User: The target is a zinc-ribbon RNA-binding protein from Marinitoga: MKEIKDILYELSSKNNVIKKIMLLDEIKNKISAILDKYNFTSVEVVDIDLKTSTLFLYVENNYIKQEILFKKNKLIKEINNSLQIDRIKSIKFTGGAVR

The starting minibinder is: HHLSKRERKALKAIKKLLRKIRKFARKEYRKAKRAGVKKAKRRRKYRRALRSAFRTIRKIVKKKYGNKLLEELVEEDLEKLEELFEIDMEEIDQ

The predicted pose of the binder on its target:
């Protein structure tokens, strides 16, 4: 619903914890279609640093990691085109999420 | 007092957001423990972060709806989450 979406955006604009949660959720939901387009398997969204606007991924396969690096600017543009809460400026790699 | 359809949908959306906040807070708390952040410091940091998110939620609910019943129901959910996160931190610290 449009009103609920507006409330969530206002929440995210006023609180960095909420912004980070909402942005990560938006990225996780949107990035799967982009990754599927390039046949990038086993990519996990781990974290985002709001200060540097950096998306952290875990990628087990080194060939996929290299492909992501080569397409980095293109992927950033495609991800940002799908995002509404904020934009990312960079992609880096890190270890997997802790449960 | 009663909740309108609009207000019931807002409450449902807020409950969904609170579940995400809890899941995220648990994850970040575990990460802080693994990184060696001391117990007292990590508890203080994440209690503060949670309370900040709650203040923001309260402000927007009051601003957008101004319905005392909705505010009370949201407050009940915030208090439940605070209690659940205390349990989560205790479990993680064991």
């Amino acid at each position: 619903m449009k009103e609920i979406k507006d409330i969530l955006y206002e929440l995210s604009s006023k609180n960095n914890v909420i912004k980070k949660i909402m942005l990560l959720d938006e990225i996780k939901n949107k990035i799967s279609a982009i990754l599927d387009k390039y046949n990038f398997t086993s990519v996990e969204v781990v974290d985002i640093d709001l200060k540097t606007s950096t998306l952290f991924l875990y990628v087990e396969n080194n060939y996929i990691k290299q492909e992501i690096l080569f397409k980095k600017n293109k992927l950033i543009k495609e991800i940002n085109n799908s995002l509404q809460i904020d934009r990312i400026k960079s992609i880096k790699f890190t270890g997997g999420a802790v449960r | 007092h009663h909740l309108s359809k609009r207000e019931r949908k807002a409450l449902k959306a807020i409950k969904k957001l609170l579940r995400k906040i809890r899941k995220f807070a648990r994850k970040e708390y575990r990460k802080a423990k693994r990184a060696g952040v001391k117990k007292a410091k990590r508890r203080r940091k994440y209690r503060r972060a949670l309370r900040s998110a709650f203040r923001t939620i309260r402000k927007i609910v009051k601003k957008k709806y101004g319905n005392k019943l909705l505010e009370e129901l949201v407050e009940e959910d915030l208090e439940k989450l605070e209690e659940l996160f205390e349990i989560d931190m205790e479990e993680i610290d064991q």

Where do they meet?

Model: The structures and binding effects described here are all computed, not measured. Binder helices 1 and 2 cover a mostly helical site, where target I7, L11, V17, I18 and I21 form a hydrophobic patch bordered by acidic E3, E10 and D25.

User: What does the binder mutant T56V/K63E do?

Model: Predicted binding is much weaker. In helix 2, T56 lies against target L11 and N15, and K63 pairs with target E10. The mutant has no reliable placement. Glutamate could repel E10, but its effect cannot be separated from losing threonine's hydroxyl.

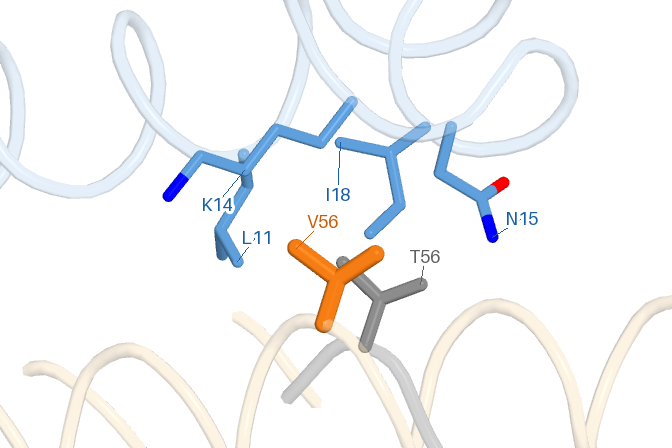
T56V beside target L11, K14, N15 and I18, with the old side chain gray, the new one orange and target residues blue. Only one of the repeated predictions is pictured each time, with dashes for its possible hydrogen bonds; the discussion ignores those that don't recur across predictions.

User: And S52K/K64R?

Model: It comes out ahead in the prediction and becomes the best design so far. In helix 2, K52 gives up serine's hydrogen bonds to target N15. R64 retains the contact with target I7 and the E10 salt bridge, and also reaches D6. Binder L17 and K20 gain target I18 and I21 respectively, while T56 trades target L11 for K14.

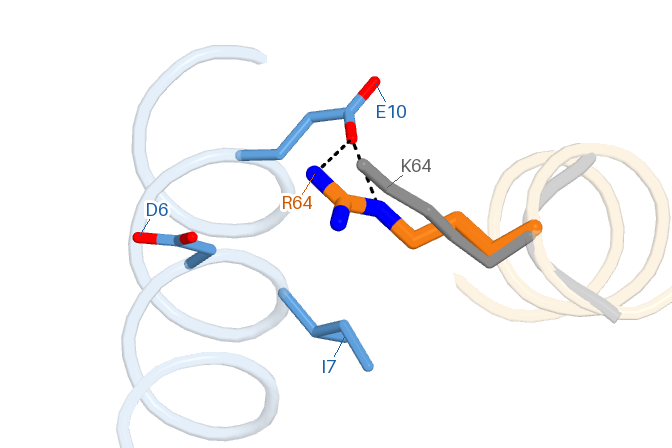
K64R with target D6, I7 and E10.

User: What about R64K on that background?

Model: The calculation strongly disfavors it, leaving no dependable pose. Arginine therefore matters, at least alongside K52. Its broad guanidinium group may span target D6 and E10 better than lysine can.

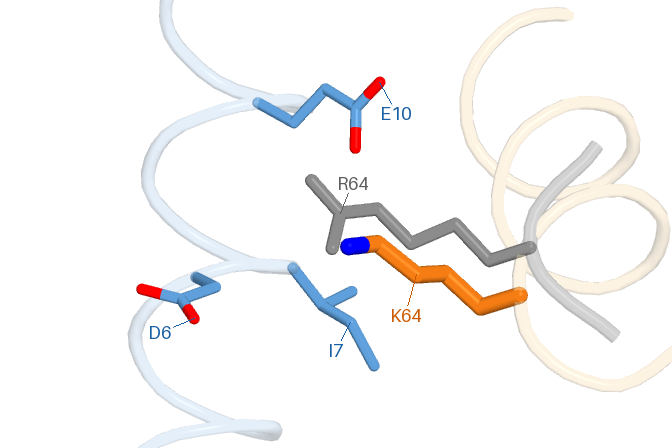
R64K near target D6, I7 and E10.

User: How does T56A/I60L fare?

Model: It comes out behind in the prediction. In helix 2, alanine only grazes target K14 and N15, where threonine rests. L60 keeps target E10 and L11 and adds I7, which may not compensate for the looser fit at 56.

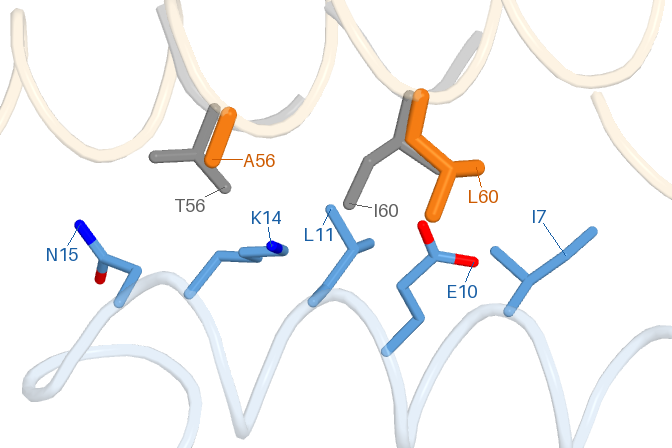
T56A/I60L with target I7, E10, L11, K14 and N15.

User: And R30L/A53R?

Model: Predicted binding is far weaker, and the binder's position becomes uncertain. Beforehand, R30 in helix 1 touches target V98, while A53 in helix 2 brushes target N15 and I18. A large charged residue may fit poorly beside I18, though either mutation could be responsible.

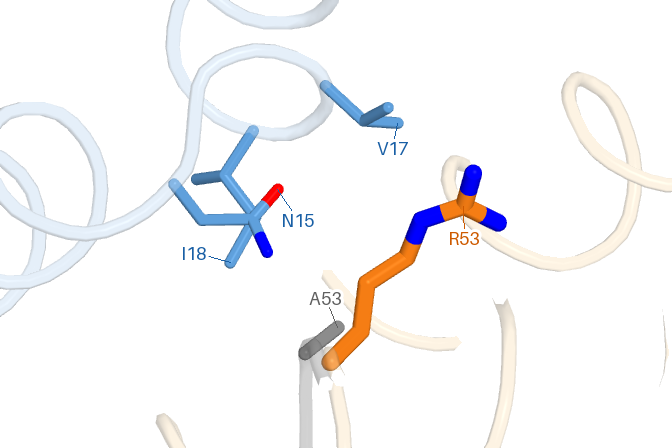
A53R beside target N15, V17 and I18.

User: What happens with K52N/I60S?

Model: This mutant is heavily disfavored by the calculation, with no convincing complex. K52 hardly reaches target N15, whereas I60 sits against target E10 and L11. Losing that nonpolar cover to a small polar serine is a plausible, unisolated cause.

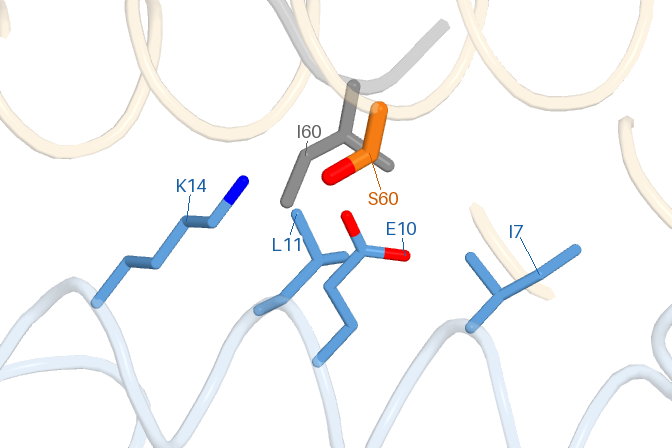
I60S with target I7, E10, L11 and K14.

User: What about A13M/K20H, in helix 1?

Model: It falls far behind in the prediction. A13 touches target I4, and K20 lies along target I21 while pairing with D25. The new contacts are unresolved, but methionine may crowd I4, and the shorter, mostly neutral histidine would probably lose the salt bridge.

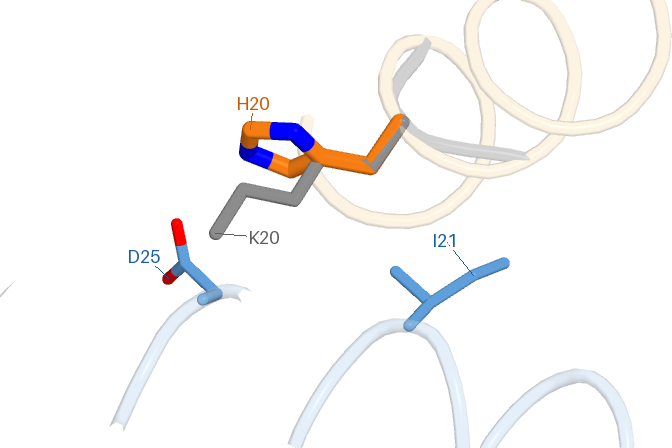
K20H, overlaid on the earlier design's pose, with target I21 and D25.

User: And L17V alone?

Model: Predicted binding weakens sharply, with no trustworthy pose. L17 in helix 1 contacts target I18. Valine is also hydrophobic, but shorter and less suited to a helix, so reach or helix stability may suffer.

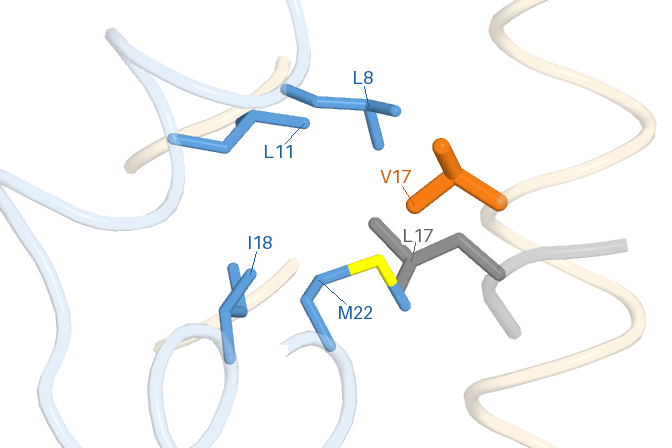
L17V among target L8, L11, I18 and M22.

User: How about L17F/R64N?

Model: The calculation strongly disfavors the pair and cannot place it reliably. Phenylalanine may be too bulky where leucine meets target I18. Asparagine lacks the length and charge that arginine brings to target D6, I7 and E10. Either could explain the loss.

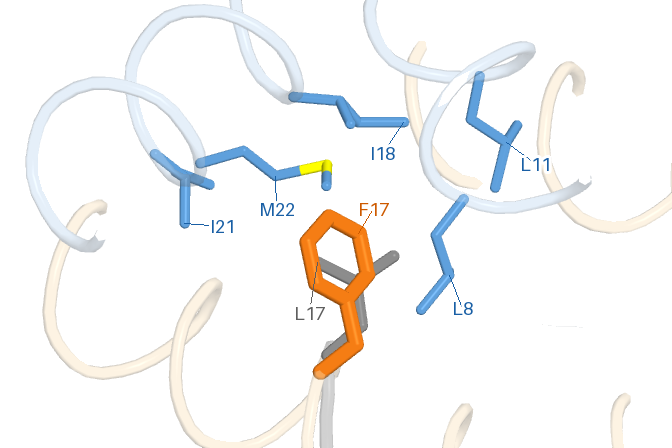
L17F among target L8, L11, I18, I21 and M22.

User: What does A10L/K20F do?

Model: It comes out far behind in the prediction, without a settled interface. A10 in helix 1 only skims target I4. Phenylalanine at 20 could conceivably cover target I21, but cannot replace lysine's salt bridge to D25. Leucine's contribution is unknown.

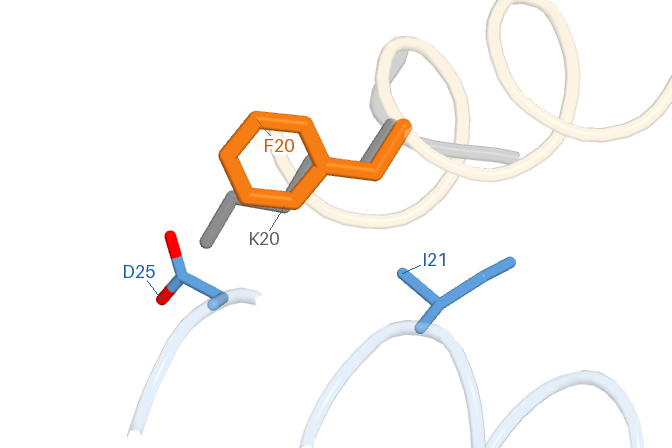
K20F beside target I21 and D25.

User: And I21V/K27L?

Model: Predicted binding is much weaker. In helix 1, binder I21 meets the target's own I21, and K27 hydrogen-bonds to the backbone of target V46. No clear pose emerges, but valine offers less nonpolar surface, and leucine's side chain cannot donate that bond.

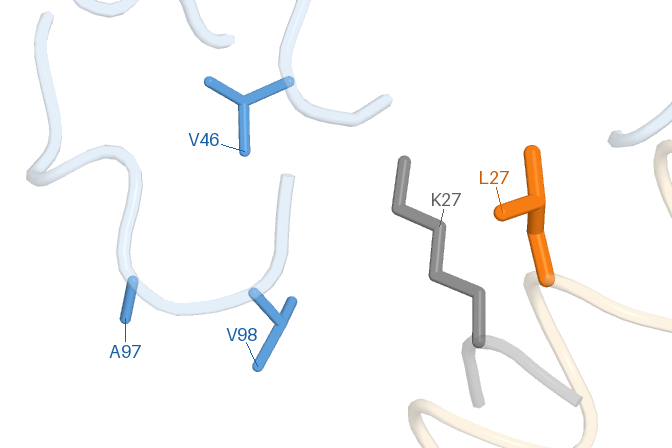
K27L with target V46, A97 and V98.

User: How does A10M/F24L compare?

Model: It is strongly disfavored by the calculation, and its contacts are uncertain. F24 in helix 1 spreads across target V17, K20 and I21, which leucine may cover less well. Methionine also adds bulk near target I4, so the cause remains open.

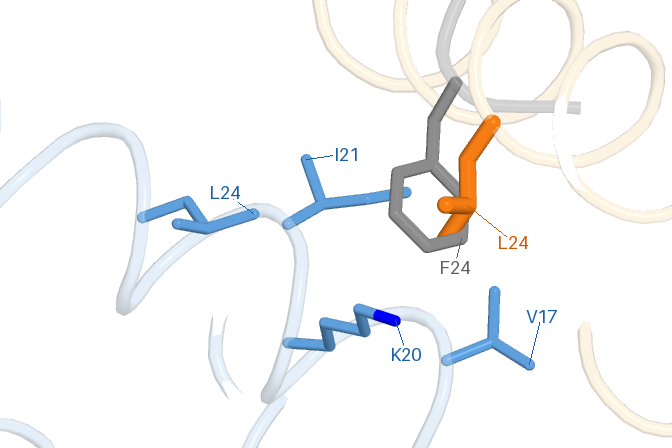
F24L with target V17, K20, I21 and L24.

User: What about A25L?

Model: Predicted binding is stronger, and A25L joins S52K/K64R in the best design so far. Alanine at this helix 1 position makes no lasting target contact, whereas leucine reaches target V17. Binder I21 also gains target I18. The longer side chain appears to extend the hydrophobic interface.

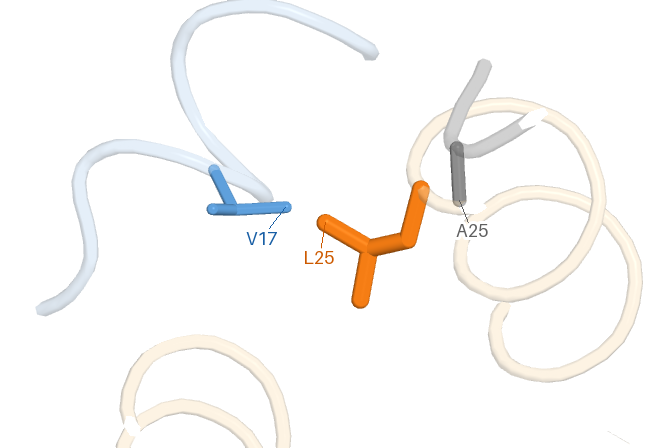
A25L beside target V17.

User: And K20L?

Model: This mutant lands far behind in the prediction, with no dependable placement. Leucine offers hydrocarbon for target I21 but no charge for D25. That suggests the salt bridge matters, consistent with the histidine and phenylalanine mutants.

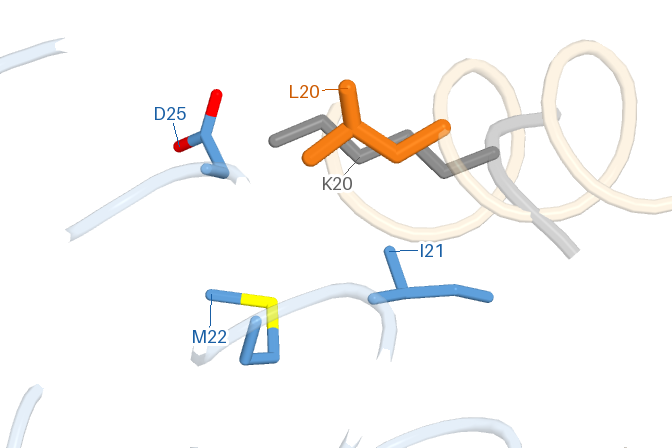
K20L near target I21, M22 and D25.

User: What happens with K52S/A53L?

Model: Predicted binding is far weaker. Both old residues only graze target N15. Serine restores a hydrogen bond to it, and L53 meets target N15, V17 and I18. However, binder I21 loses target I18, and binder L25 loses target V17. L53 may compete with helix 1 for the same patch, so local gains could cost contacts elsewhere.

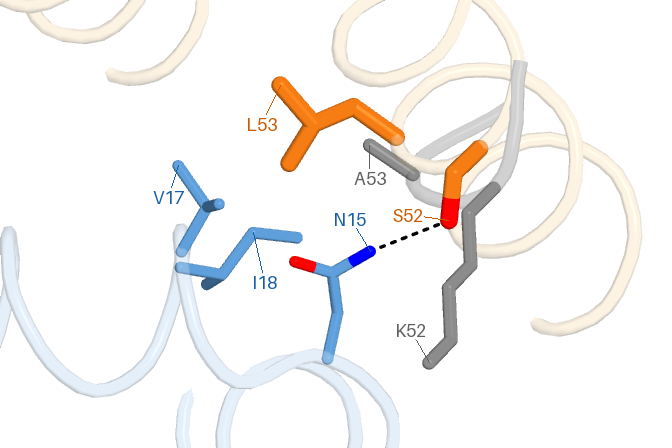
K52S/A53L with target N15, V17 and I18.

User: And I60V/I87E?

Model: The calculation favors it, making it the best design so far. V60 touches target E10 and L11, as isoleucine does, while position 87 in helix 3 has no persistent target contact either way. Binder K31 gains target V98, and binder I57 gains target I18. The smaller valine may let its neighbors settle closer, but neither mutation can be credited alone.

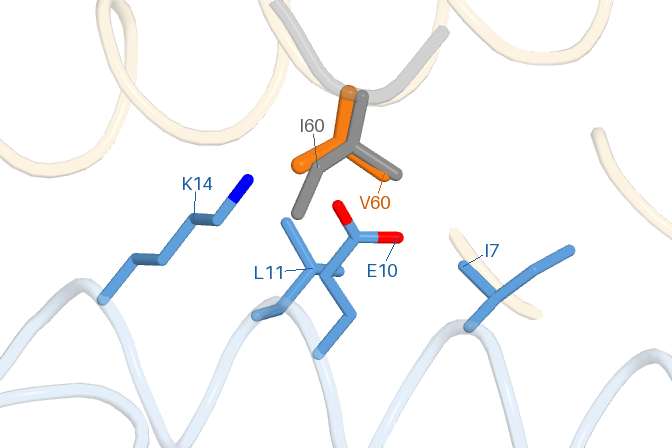
I60V with target I7, E10, L11 and K14.

User: Which design is best overall?

Model: A25L/S52K/I60V/K64R/I87E comes out far ahead of the start in the prediction, with a confidently modelled interface. Its sequence is: HHLSKRERKALKAIKKLLRKIRKFLRKEYRKAKRAGVKKAKRRRKYRRALRKAFRTIRKVVKKRYGNKLLEELVEEDLEKLEELFEEDMEEIDQ

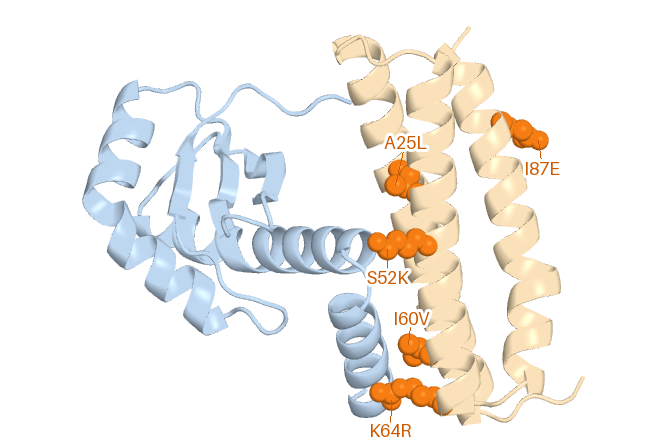
The whole final complex, with the target pale blue, the binder pale orange and side chains that differ from the start as orange spheres.

User: What does this target want from a binder?

Model: The predictions favor a closely fitted hydrophobic center. From helix 1, binder L17, I21 and the aromatic F24 cover target V17, I18 and I21. Leucine beats alanine at 25, although its contact with target V17 is not evident in the final complex. From helix 2, the medium-sized T56, I57 and V60 gather around target L11.

Around that center, they favor long, positively charged side chains: binder K20 for target D25, K63 and R64 for target E10, and R6 for target E3. Single mutants support K20 and R64 most directly. Binder Y65 adds a hydrogen bond to target E3 and rests against I7, while binder K31 and R34 reach target V98, though these roles rest on contacts alone.

The predictions argue against removing the charge at binder position 20, shortening L17 to valine, or returning R64 to lysine alongside K52. More tentatively, because the mutations come in pairs, they disfavor bulky residues at 10, 13 and 53, a smaller residue at 24, replacing T56, serine at 60 and an acid at 63.